User: A lone tryptophan stands out in a site on the Streptococcus methylated-DNA-[protein]-cysteine S-methyltransferase DNA binding domain-containing protein. What does this surface want from a 69-residue minibinder?

Target: MTQSSFIAPEKYAEAIRQIPYGKVVTLADLRAYLGQDDSAPFFSGVATLIVAWSEGDDPMPYWRVLKSGGEVNAKYPGGLEAQRELLEAEGHRIIQKGKTKLRYYVKDYQEKSYLFDVKKNLM

Starting binder: MTKKEALKIKEQTEKEAEEYFKKNYKGGLRDWALRELKDEMRLFEKLLKKVPGYTKEEAEYIAKELNNM

Modelled complex:
């Protein structure tokens, strides 16, 4: 009986490439699309970071993947400011919060959410 | 599921991820991916200790917190 919830980072990359210009998803959206049980221990954060840092000359749109609540992921290449520039170029509005630790959020991110076709999980 | 069952799944998932990362990645990316995996797993265990069980609601809470690390 296999009790692992591991999904390879390359499967995350396949999903991320589907996100259109001007749309965003959260890590939870990726988890749901890839078929992880709601009760399963969660890994999509690490997988997404691996994908973001391992891409070559043809980058996939990792900046469109947000943390909970639409928070911009500071761990992606170039940090918060690079993500802000990429997201603003696509029409998103960025909200800055925090005193000692800056956090950025995509305003009204749910209005810009991309809906995956959940029936296409082939693994 | 129970917290004990969730911890077993976490341990097996961590082991499989470690094996995959060691086999498929090299250098700084590999070292960094393994460190991030360890950090995420430590946070999972910390959050698991704070909840009374591992129902859908508790799993969603933990997943949300992990998404914020």
């Amino acid at each position: 009986m296999t009790q692992s919830s591991f999904i390879a980072p390359e499967k995350y990359a396949e999903a991320i490439r589907q996100i259109p210009y001007g749309k965003v998803v959260t890590l939870a959206d990726l988890r749901a699309y890839l078929g992880q049980d709601d009760s399963a221990p969660f890994f999509s954060g690490v997988a997404t970071l691996i994908v973001a840092w391992s891409e070559g000359d043809d980058p996939m749109p990792y900046w469109r993947v947000l943390k909970s609540g639409g928070e911009v992921n500071a761990k992606y290449p170039g940090g918060l400011e690079a993500q802000r520039e990429l997201l603003e170029a696509e029409g998103h509005r960025i909200i800055q919060k925090g005193k000692t630790k800056l956090r950025y959020y995509v305003k009204d991110y749910q209005e810009k959410s991309y809906l995956f076709d959940v029936k296409k999980n082939l693994m | 599921m129970t917290k004990k069952e969730a911890l077993k799944i976490k341990e097996q998932t961590e082991k499989e991820a470690e094996e995959y990362f060691k086999k498929n990645y090299k250098g700084g990316l590999r070292d960094w991916a393994l460190r991030e995996l360890k950090d995420e797993m430590r946070l999972f265990e910390k959050l698991l200790k704070k909840v009374p069980g591992y129902t859908k609601e508790e799993a969603e809470y933990i997943a949300k917190e992990l998404n914020n690390m």

Reply: Comparing each binder mutation with the running best can suggest an answer. All structures and binding effects here are computed, not measured.

User: T13V replaces a helix 1 threonine that hydrogen-bonds to target Ser5 and touches Phe6. Is the variant predicted to bind less or more avidly?

Reply: About equally. Valine loses the hydrogen bonds but touches target Ser5, Phe42 and Phe43, so nonpolar contact may compensate. Threonine stays.

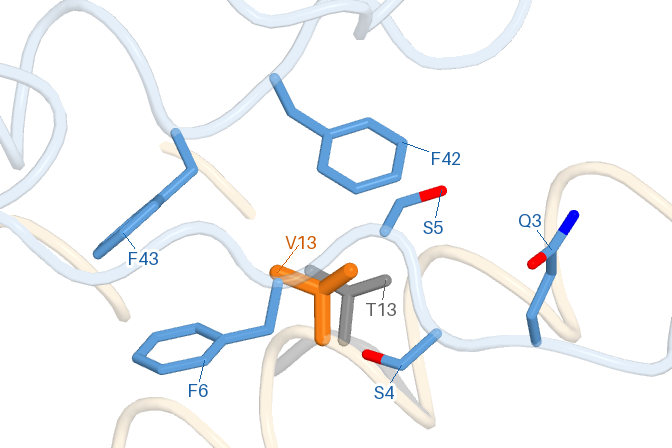
T13V near target Ser5, Phe42 and Phe43, with the old side chain gray, the new one orange and target residues blue. Each close-up shows one of several predicted models, with close polar atoms joined by dashes; the description keeps to bonds found in a majority of the models.

User: I9V trims a helix 1 isoleucine resting on target Pro41. Is predicted binding weaker or stronger?

Reply: Probably neither. Valine still reaches that proline, so the extra carbon seems dispensable. The start remains the running best.

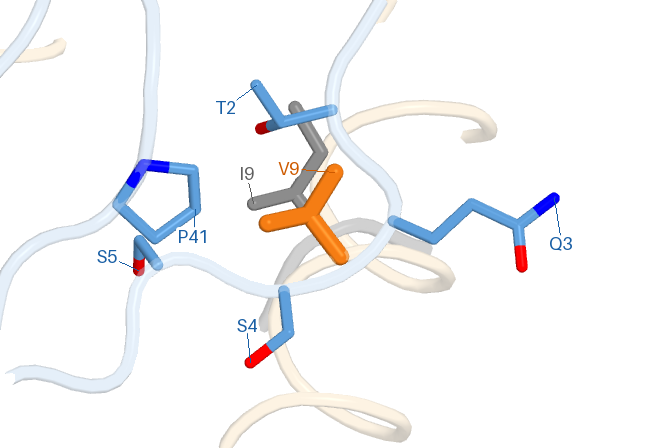
I9V near target Ser4, Ser5 and Pro41.

User: K56R changes a helix 3 lysine lying against target Asp38. Is that an improvement or a regression?

Reply: Neither; predicted binding is on par, and lysine stays. Arginine forms a salt bridge with target Asp37, perhaps just trading one acidic neighbor for another.

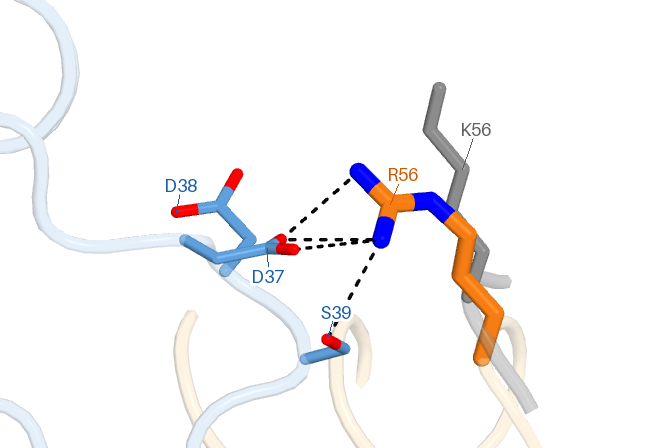
K56R near target Asp37 and Asp38.

User: Binder Glu16, in helix 1, hydrogen-bonds to target Ser4 and touches Phe6. What happens to binding with E16F?

Reply: It is predicted to go down, so glutamate stays. The ring only grazes target Phe6 and cannot make the hydrogen bond, while binder Thr13 loses a bond to target Ser5. This stretch seems to favor a polar partner at position 16.

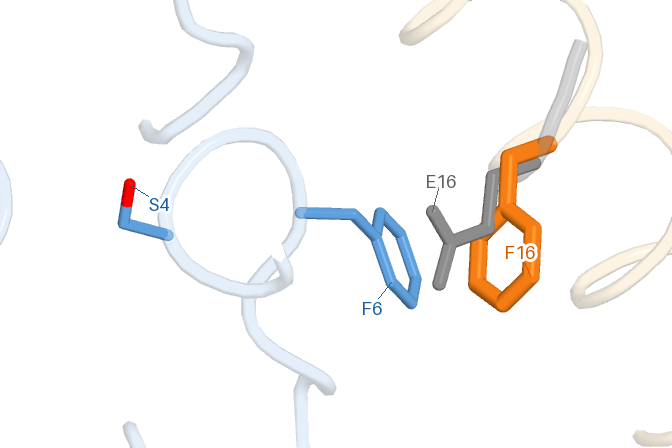
E16F near target Ser4 and Phe6.

User: Binder Asn67, in helix 3, rests against target Leu27. Would N67D help or hurt?

Reply: Help greatly, by prediction, making this the running best. Aspartate keeps that contact and adds a salt bridge to target Arg31, the likely reason, since it brings charge with little change in shape. Binder Lys10 and Phe44 also shift from target Pro41 to Phe42.

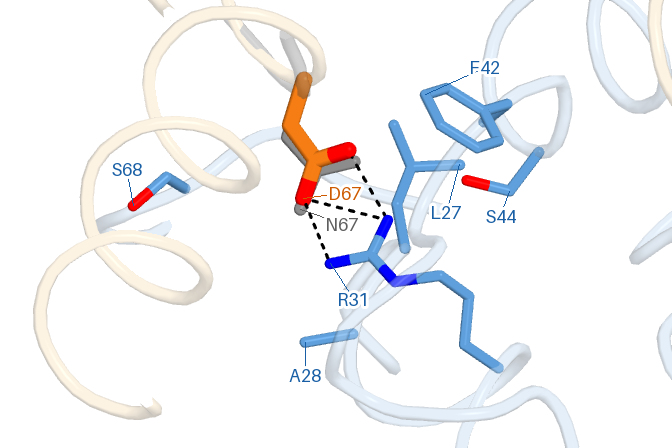
N67D near target Leu27 and Arg31.

User: Binder Gln12, in helix 1, touches target Ser4. Up, down or flat: how does Q12M affect binding?

Reply: Sharply down in the prediction, so glutamine stays. The variant cannot be placed reliably on the target, leaving no contacts to explain the drop.

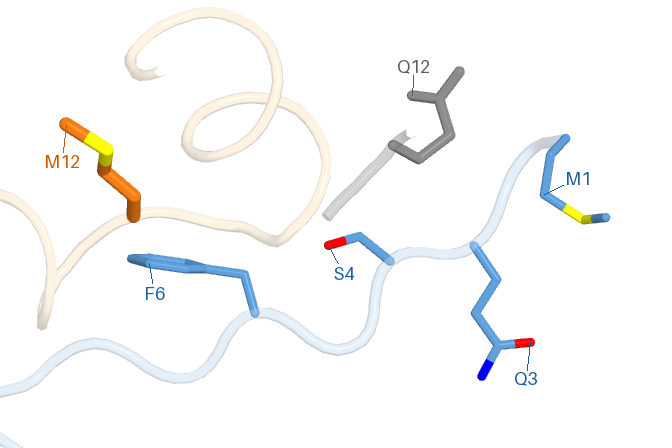
Q12M laid onto the earlier design's pose, near target Gln3 and Ser4.

User: Binder Asn68, in helix 3, touches target Lys67, hydrogen-bonds to it through its own backbone, and bonds to the backbone of target Ser68. Is N68H expected to bind less or more avidly?

Reply: Less avidly. Histidine keeps the bond to target Lys67 and gains one to Glu71, but loses the Ser68 backbone bond, which may matter more.

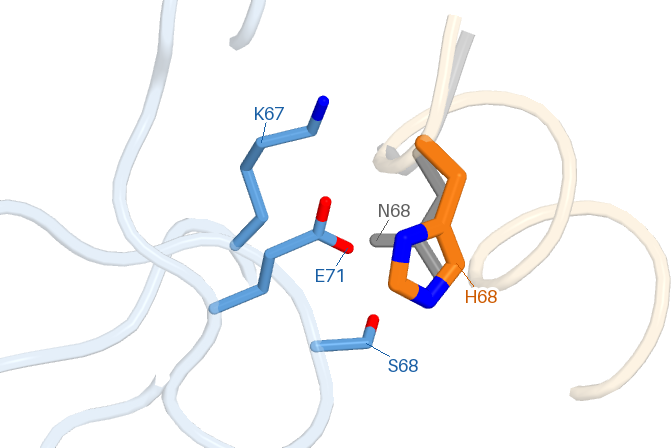
N68H near target Lys67, Ser68 and Glu71.

User: Would N68W, replacing that same asparagine, make predicted binding weaker or stronger?

Reply: Weaker, most likely. Tryptophan lies against target Gly45 without either original hydrogen bond, and binder Met69 loses its bond to target Lys75. A small amide seems to fit this target loop better than either ring, and asparagine stays.

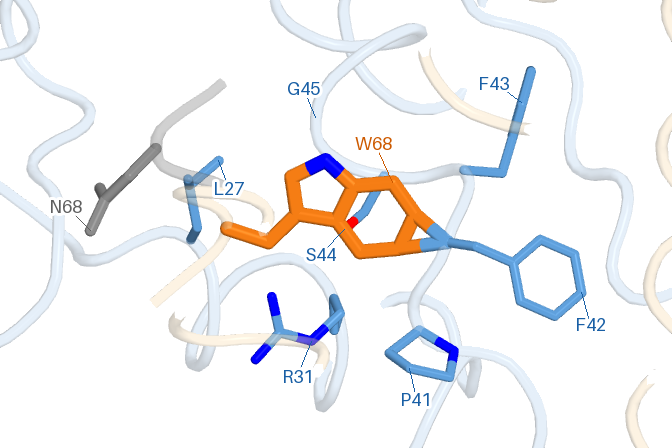
N68W near target Ser44 and Gly45, with the old binder laid onto the new pose.

User: Y25L replaces a loop tyrosine touching target Pro9 and Ile50. An improvement or a regression?

Reply: Neither; it is predicted to perform on par. Leucine keeps the nonpolar contact with target Ile50, which may be enough. Tyrosine stays.

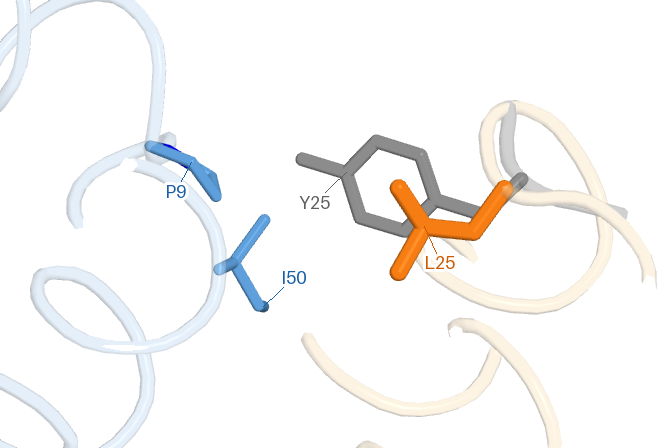
Y25L near target Pro9 and Ile50.

User: Binder Phe44, in helix 2, leans on target Phe42. What happens with F44T?

Reply: Predicted binding stays put, as does the running best. Threonine still meets target Phe42, suggesting that this contact needs no second ring.

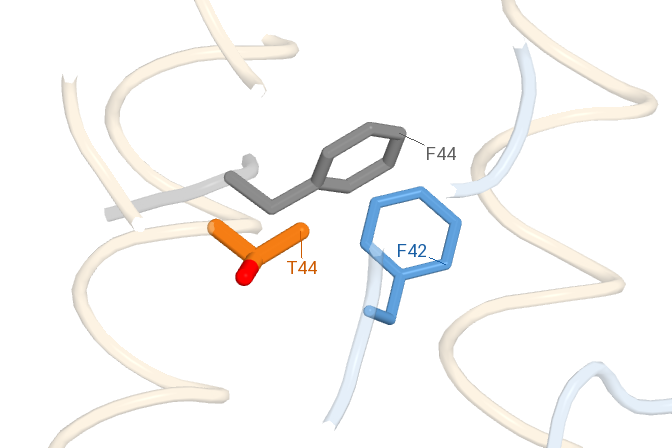
F44T beside target Phe42.

User: This trial pairs two helix 1 mutations, T13S/F21I. The threonine hydrogen-bonds to target Ser5 and touches Phe6 and Phe42; the phenylalanine meets target Phe43, Val46 and Ile50. Would the pair help or hurt?

Reply: Help, the predictions say, and both join the running best. Serine keeps the bonds to target Ser5 and contact with Phe42, while isoleucine retains target Phe43 and Ile50. Binder Ile9 now reaches target Phe42, and binder Ala17 reaches target Phe43. Smaller side chains may let the helix settle closer, but neither mutation can be credited alone.

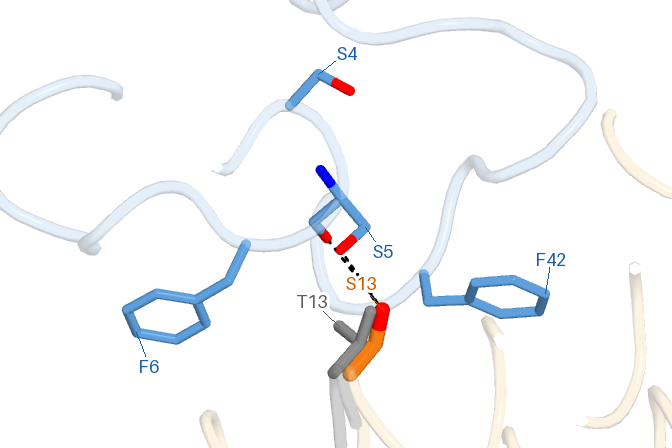
T13S near target Ser5, Phe6 and Phe42.

User: Binder Ala17, in helix 1, touches target Phe6 and Phe43, while binder Phe44 meets target Phe42. Up, down or flat for A17T/F44L?

Reply: Down, as modelled, so neither is kept. Threonine touches only target Phe6, leucine moves to target Pro41, and binder Ser13 loses its bond to the target Ser5 backbone. Crowding at position 17 is plausible, though this trial does not separate the mutations.

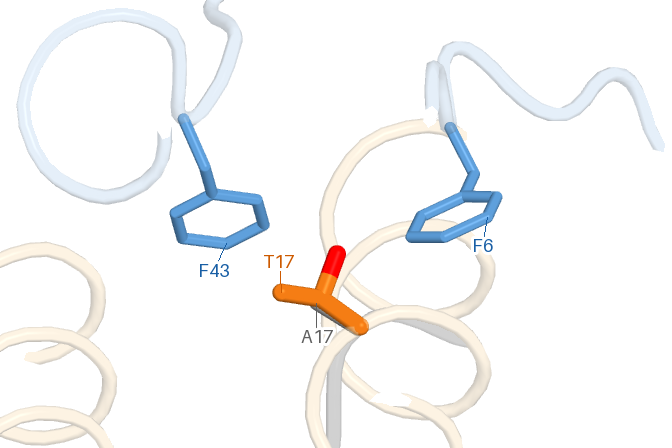
A17T near target Phe6 and Phe43.

User: Binder Asp67 touches target Leu27 and pairs with Arg31. Is D67F predicted to bind less or more avidly?

Reply: Far less avidly, so aspartate stays. Phenylalanine touches target Leu27, Pro41 and Gly45, but the salt bridge disappears, as does the bond from binder Met69 to target Lys75. Added nonpolar contact apparently cannot repay those losses.

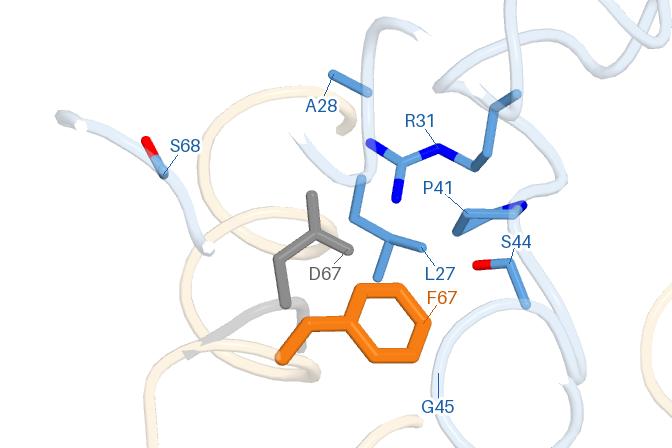
D67F near target Leu27, Arg31, Pro41 and Gly45.

User: Binder Trp32, in helix 2, lies against target Leu49 and Trp53. Would W32F make predicted binding weaker or stronger?

Reply: Stronger, most likely, and it joins the running best. Phenylalanine keeps both partners, and binder Glu40 gains contact with target Phe42. The smaller ring may fit more easily, though the contacts explain little.

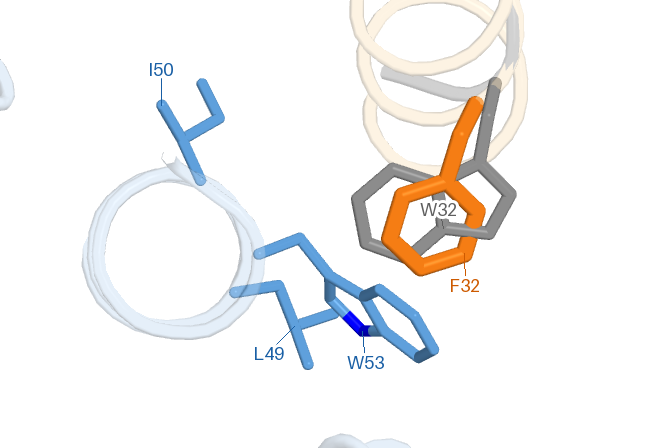
W32F near target Leu49 and Trp53.

User: D67E lengthens the binder aspartate that meets target Leu27 and Arg31. An improvement or a regression?

Reply: A predicted regression, so aspartate stays. Glutamate keeps both interactions and bonds to the target Ser68 backbone, but binder Asn68 loses its hydrogen bonds to target Lys67 and Ser68. The extra length probably disturbs that neighbor.

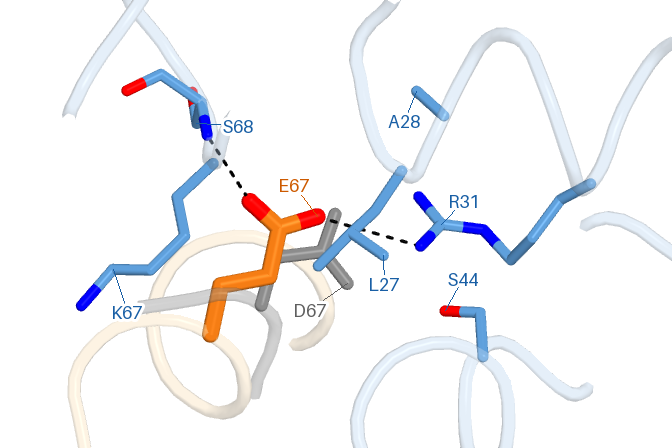
D67E near target Arg31, Lys67 and Ser68.

User: Binder Leu66, in helix 3, just brushes target Pro41. What happens with L66Y?

Reply: Predicted binding falls steeply, and leucine stays. Tyrosine meets target Pro41 and Phe42, while binder Glu40 loses target Phe42 and binder Asn68 no longer nestles against target Lys67. The ring may act as a wedge, though these changes hardly explain so large a drop.

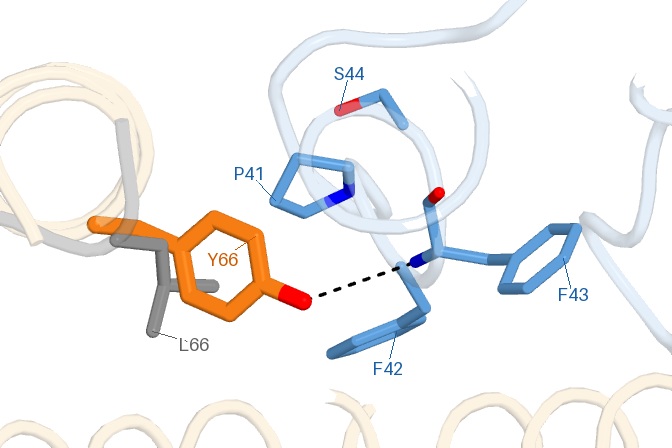
L66Y near target Pro41 and Phe42.

User: Which design ranks highest overall?

Reply: The T13S/F21I/W32F/N67D variant, with a confidently modelled interface and far better predicted binding than the start.

Its sequence: MTKKEALKIKEQSEKEAEEYIKKNYKGGLRDFALRELKDEMRLFEKLLKKVPGYTKEEAEYIAKELDNM

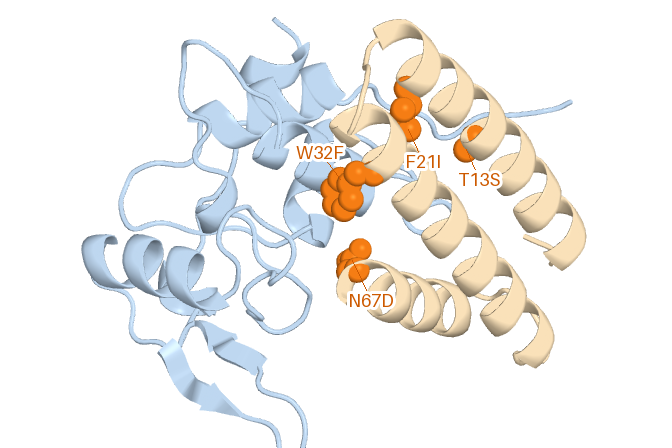
The final complex, with the target pale blue, the binder pale orange and the side chains changed by T13S/F21I/W32F/N67D as orange spheres.

User: So what does this target want from a binder?

Reply: The predictions most clearly favor a short acid at binder position 67, facing target Arg31, beside an asparagine at 68 that hydrogen-bonds to the target's Lys67 and Ser68 loop. Along target Ser4 and Ser5, they favor keeping the polar binder residues Gln12 and Glu16.

Against the target's nonpolar surface, they favor moderate size: binder Phe32 on target Leu49 and Trp53, and the combination of binder Ser13, by target Ser5 and Phe42, with binder Ile21, on target Phe43 and Ile50. Binder positions 9, 25, 44 and 56 tolerate the single mutations tried.

They argue against rings at binder positions 16, 66, 67 and 68, methionine at 12, the A17T/F44L pair, and a longer acid at 67, even one that keeps the salt bridge.